Student: What is the starting design, and how does it sit?

Tutor: It is a nanobody against a CDC48 N-terminal subdomain domain-containing protein from the TACK group. Every structure and outcome here is computed, and none is measured.

Student: So we have this target: MGEAMPYKAKLVIKAPLEGDQGIARLDKKTMDYLGVKKGDKIEITASFWSVRGTYTIATVDELPPEDEGQGIIRLAKDRLLDGNFRVGDKVIVTRA

And this binder, numbered sequentially along its chain: EVQLVESGGGLVQAGGSLRLSCVASGITIEDRAMAWYRQPPGNERDWVATIGLRLIDYADSVKGRFTVSRDNAKNTLYLQMNSLEPEDTATYYCWDFRNKIWGQGTLVTVSS

The two are predicted to dock like this:
Amino acid sequence: MGEAMPYKAKLVIKAPLEGDQGIARLDKKTMDYLGVKKGDKIEITASFWSVRGTYTIATVDELPPEDEGQGIIRLAKDRLLDGNFRVGDKVIVTRA
Amino acid sequence: EVQLVESGGGLVQAGGSLRLSCVASGITIEDRAMAWYRQPPGNERDWVATIGLRLIDYADSVKGRFTVSRDNAKNTLYLQMNSLEPEDTATYYCWDFRNKIWGQGTLVTVSS
């Protein structure tokens, strides 16, 4: 598989699940599109707010079934702080 | 001690090109997210470009004209600036996302 152009997903940050640390939760559709599975790393930057210089990296985990197809990412609180992200931010996500 | 040192700025005519360098010491830039920012005279700092592990992204105003890259062997981040316009006039800074540090900047002046 070619690595010349990484796939990018545009997602909206939603609140993390209780206890999440170090991770970002994606739905199955997004994981398949990005070519990632649980345990892989992804890079996250603001797609709309890039003037703030936001950036973080997270370990992939799975969203619960009710979140499937909603175009969201649930980014752990420690990752939100590290990257200076807020719930509601529009982000670009790519595999690391 | 971690330092970032920008260089390569100067006076250039509109339509011209410059390559900026950011030499890092005290850190290794490989496998590290870095960025370029610029501060036009009398204005706030603006984001220019980010280079992550795989991710590369640009501000709309420079997309297609500027290219960020790195040379891990020289521990140096580059910004290639083509088709320069007077509004590109600014002090350019490199940024390390991990340590949250700036360089001292290099001035680029684009004359019409």

Tutor: Yes. In CDR2, the backbone of binder L53, R54 and L55 hydrogen-bonds to target E43. CDR1's A33 and CDR3's F97 rest on target Y55, while framework Y37 and W47 meet the target loop at G53 and V51.

Student: Is L55R+F97N harmful or helpful to the complex?

Tutor: Very harmful, as predicted, with no reliable pose. Binder L55 packs against target E43, T45 and T94, and F97 against target G53 and Y55. Both become polar, so either could be responsible.

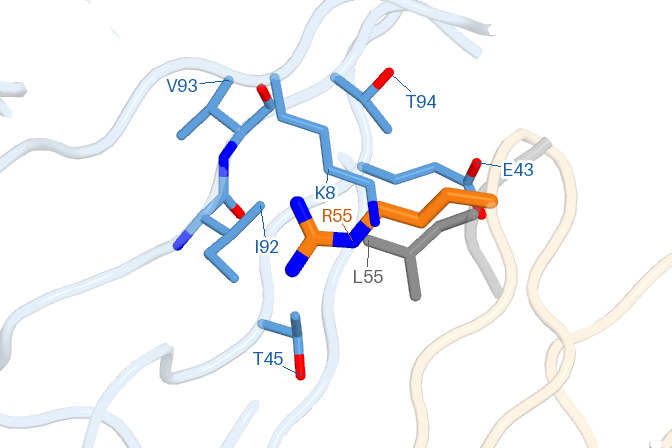
L55R overlaid on the earlier pose near target E43, T45 and T94, with the old side chain gray, the new orange and the target blue. The close-ups each come from a single predicted structure, whose polar contacts are dashed; a bond that most other predictions lack is treated as absent in the text.

Student: Does R54H+L55P cost us binding?

Tutor: Yes, predicted binding falls sharply, and the pose is uncertain. Binder R54 normally lies against target R95 and A96. Histidine is shorter, and proline lacks a backbone NH for hydrogen bonding, so both are suspects.

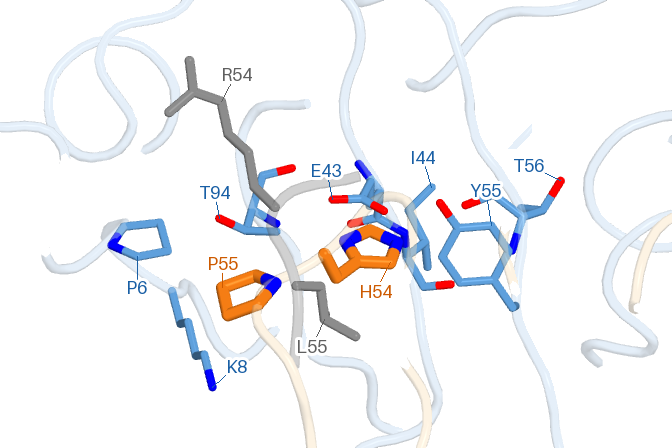
R54H+L55P overlaid on the earlier pose near target P6, E43 and T94.

Student: Where does R54K+K100E land relative to the incumbent?

Tutor: Far below it in the predictions, with no dependable placement. Lysine keeps R54's charge but loses its branched tip. Glutamate reverses the charge of CDR3's K100, which bonds to the backbone of target D82. We cannot separate the effects.

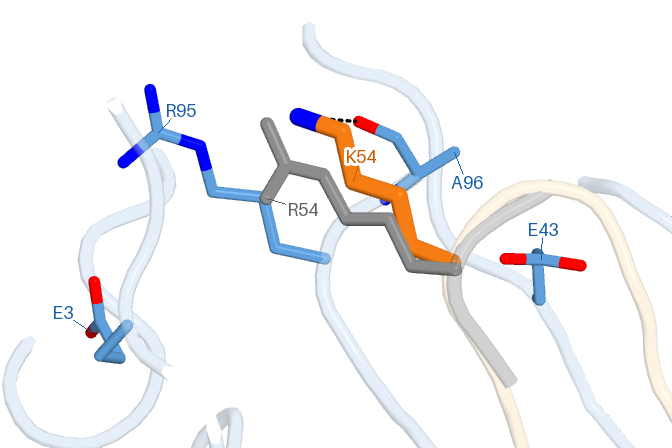
R54K near target E43, R95 and A96.

Student: Is R54Y harmful or helpful?

Tutor: Very harmful, apparently: the prediction finds no settled pose. Although tyrosine removes a positive charge beside target R95, its ring probably cannot reproduce arginine's flexible reach and hydrogen bond to target A96.

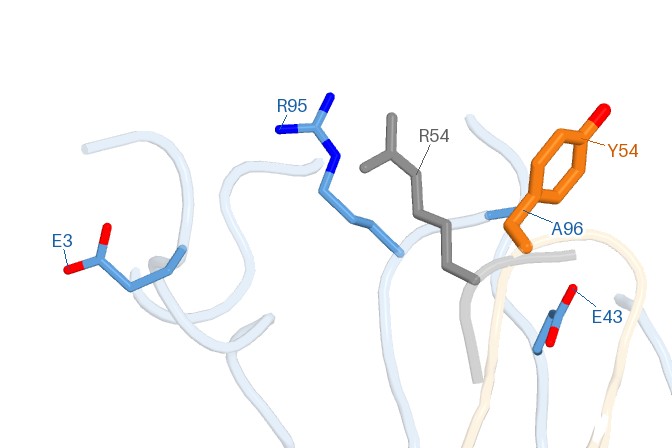
R54Y near target E43, R95 and A96.

Student: Does G52S harm or help the complex?

Tutor: It is predicted to harm it. This CDR2 glycine only grazes target E43 and Y55; serine bonds to the first and packs against the second. But binder L55 and I56 lose backbone bonds to target E43 and K8, respectively, which may outweigh the gains.

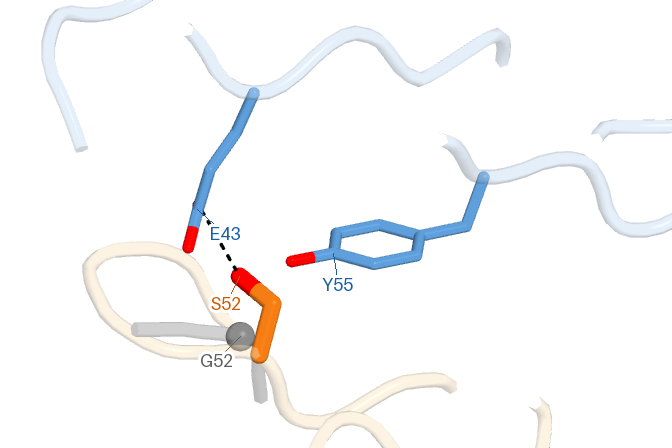
G52S near target E43 and Y55.

Student: Is there a cost to D57Q?

Tutor: No, predicted binding holds about level. CDR2's D57 hardly reaches target T45 and I92. Glutamine rests on T45, and binder L55 gains contact with target K8, evidently to little effect. We keep the starting design.

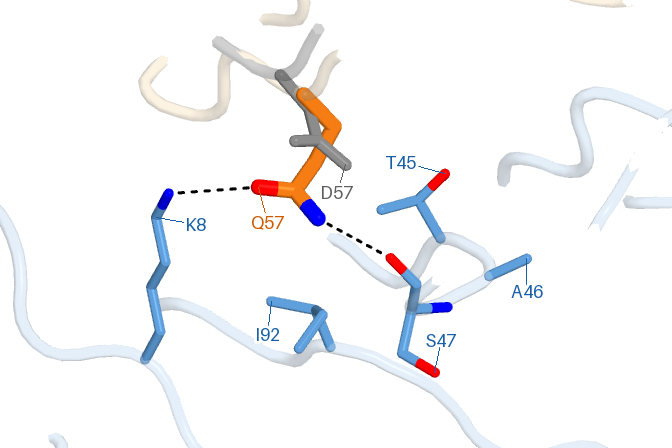
D57Q near target K8, T45 and I92.

Student: Where does L53W land?

Tutor: Far below the incumbent, with no credible computed pose. Binder L53 lies against target E43 while bonding to it through the backbone, and tryptophan may be too bulky for that arrangement.

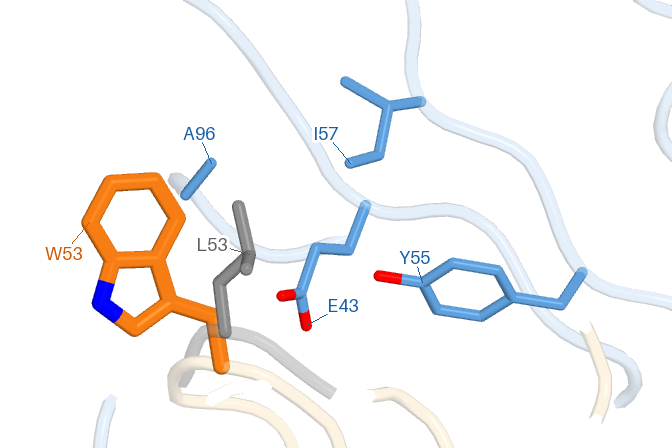
L53W near target E43, I57 and A96.

Student: And L53Y, harmful or helpful?

Tutor: Very harmful, apparently, as the modelled placement is again unreliable. A second aromatic replacement suggests that the space beside target E43 suits a compact side chain.

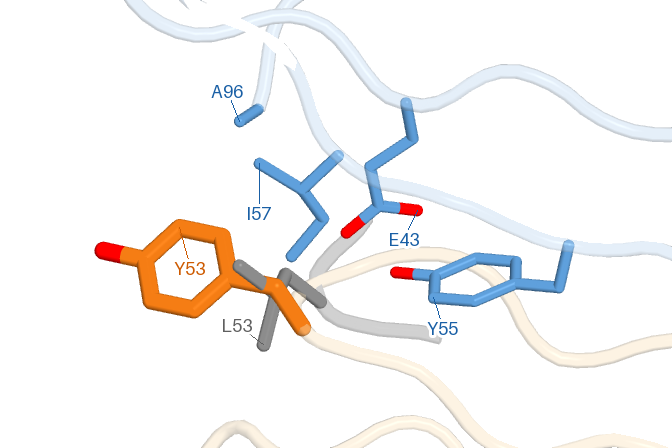
L53Y near target E43, Y55 and I57.

Student: What does L55K do to the complex?

Tutor: The predicted harm is large, and no clear pose emerges. Lysine replaces leucine's branched, nonpolar surface against target T45 and T94. That patch probably accommodates charge poorly, even with acidic E43 nearby.

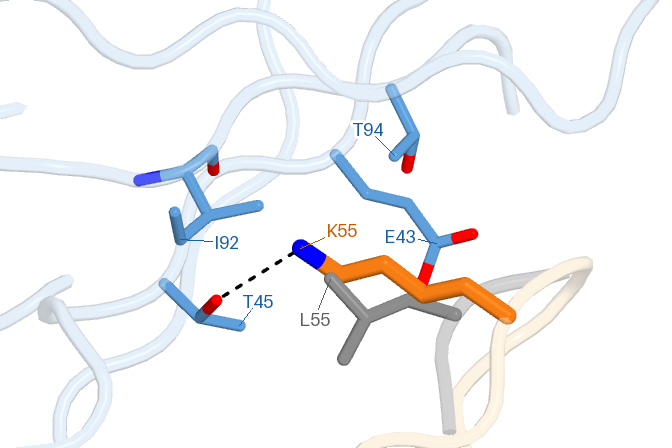
L55K near target E43, T45 and T94.

Student: Does G52V cost us anything?

Tutor: Yes, a great deal of predicted binding, along with any trustworthy pose. Valine branches right beside the backbone, and may crowd target E43 and Y55 where glycine fits easily.

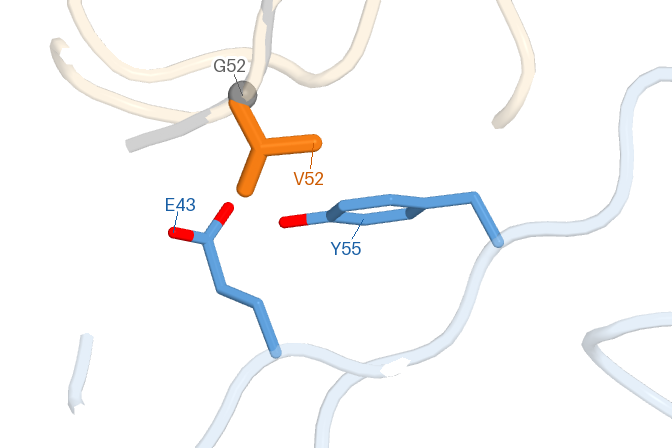
G52V overlaid on the earlier pose near target E43 and Y55.

Student: How does G52R compare with the incumbent?

Tutor: It is predicted far below, its placement unresolved. Arginine could in principle pair with target E43, but there seems to be too little room.

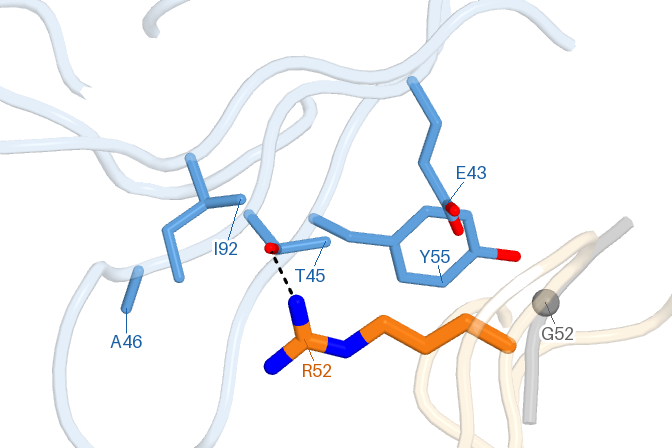
G52R near target E43, T45 and Y55.

Student: Is D57L harmful or helpful?

Tutor: Helpful, apparently, in the predictions. Where aspartate makes little contact, leucine packs against target K8, although binder I56 loses its backbone bond there. Nonpolar contact with lysine's hydrocarbon stem may explain the gain. This becomes the incumbent.

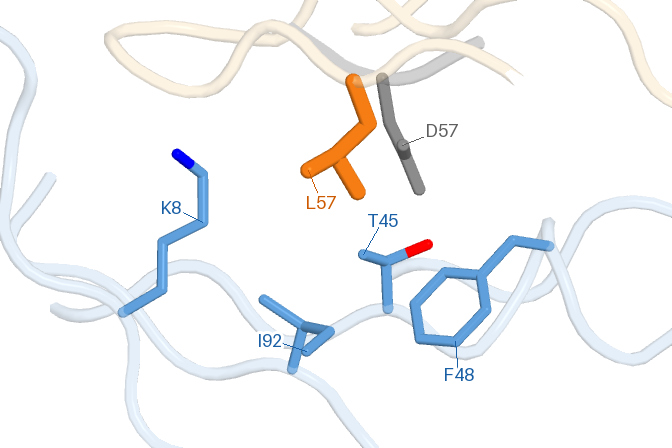
D57L near target K8, T45 and I92.

Student: On that background, does R54H+L55M harm or help?

Tutor: It does great predicted harm. Both residues keep backbone bonds to target E43, and methionine still covers T45 and T94. However, the pair loses packing on target R95 and K8, and the framework loses contact with target R52 and S47. Neither edit can be singled out.

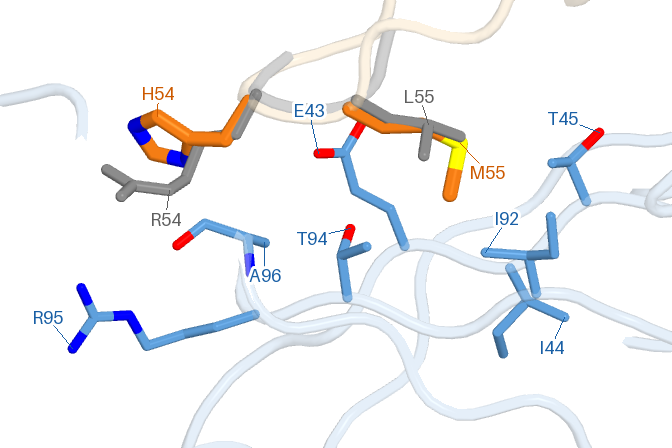
R54H+L55M near target E43, T94, R95 and A96.

Student: Does L55W cost us binding?

Tutor: Yes, the predicted loss is large, with no convincing pose. Leucine now fits against target K8, T45 and T94. Tryptophan is also hydrophobic, so size or shape is the likelier problem.

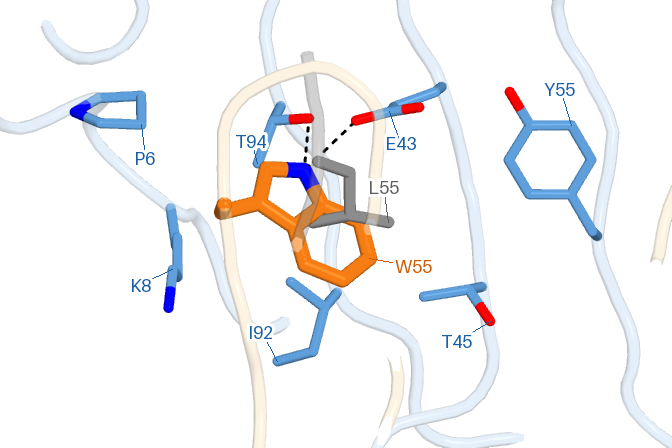
L55W near target K8, T45 and T94.

Student: Where does L55I+F97N land?

Tutor: Above the incumbent in predicted binding, so both edits carry forward. Isoleucine keeps target T45 and T94, adding packing on E43 and I92 while losing K8. Binder position 97 leaves target G53, T54 and Y55 for W49, which binder A35 and W47 now also contact. The interface rearranges, and neither edit alone can take the credit.

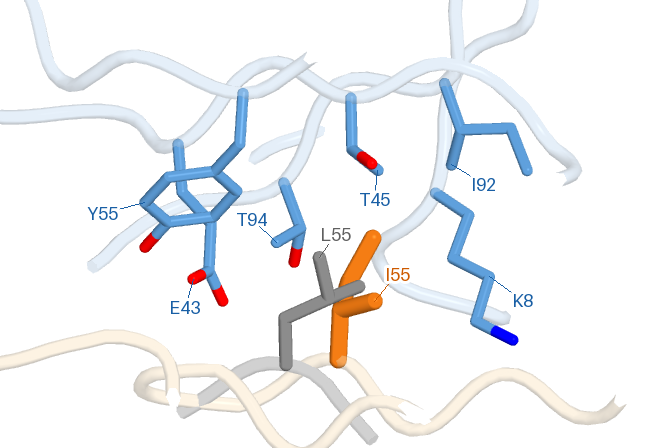
L55I near target T45, I92 and T94.

Student: Is L53I harmful or helpful?

Tutor: Neither, apparently; the predictions are about even. Isoleucine retains leucine's contacts with target E43 and A96 but loses I57, and binder I55 slips off target I92. Similar size seems sufficient. The incumbent keeps L53.

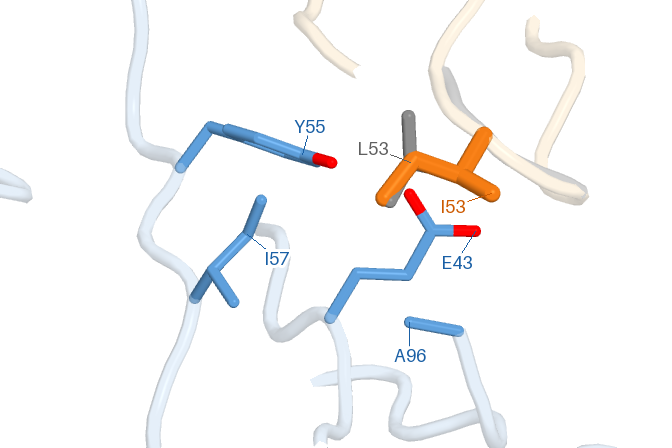
L53I near target E43, I57 and A96.

Student: On this incumbent, does G52S harm or help the complex?

Tutor: It is predicted to help, and is kept. Serine again turns glycine's glancing contacts into a bond with target E43 and packing on Y55. Binder A33 gains target W49, while binder I55 loses E43 and I92. Perhaps the rearranged interface suits serine better, though the contacts don't fully explain the reversal.

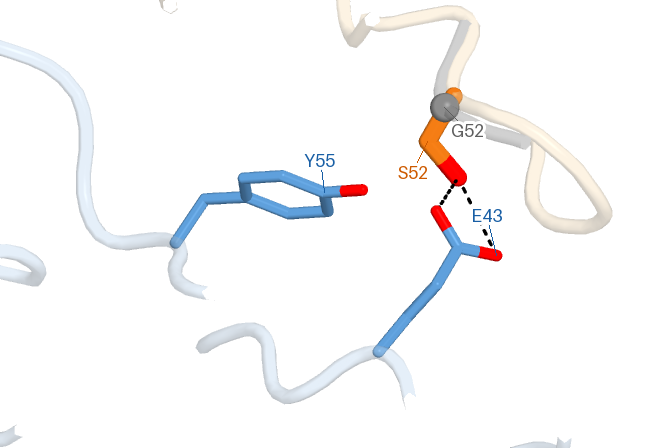
G52S near target E43 and Y55.

Student: Which design is best overall?

Tutor: The one carrying G52S+L55I+D57L+F97N, predicted to bind far better than the start, with a confidently modelled interface: EVQLVESGGGLVQAGGSLRLSCVASGITIEDRAMAWYRQPPGNERDWVATISLRIILYADSVKGRFTVSRDNAKNTLYLQMNSLEPEDTATYYCWDNRNKIWGQGTLVTVSS

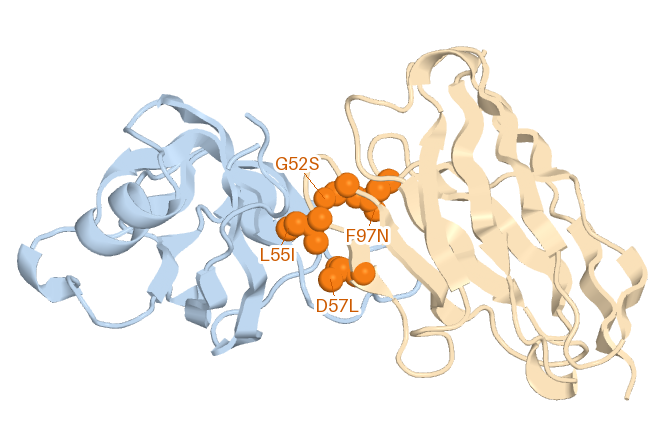
The final complex, target pale blue and binder pale orange, with changed side chains as orange spheres.

Student: What does this target want from a binder?

Tutor: The predictions favor a CDR2 anchored to target E43 through the backbone of binder positions 53 and 54. They prefer leucine or isoleucine at 53, and arginine at 54, reaching target R95 and A96. Position 55 suits a branched aliphatic residue over target T45 and T94, and 57 suits leucine. Position 52 should stay small, with serine favored only in the later background.

A second patch gathers binder A33, A35, W47, T50 and N97 around target W49, while binder Y37 bonds to that loop's backbone; asparagine at 97 is supported only alongside I55. The predictions argue against valine or arginine at 52, aromatics at 53, replacing R54, and charged or oversized side chains at 55.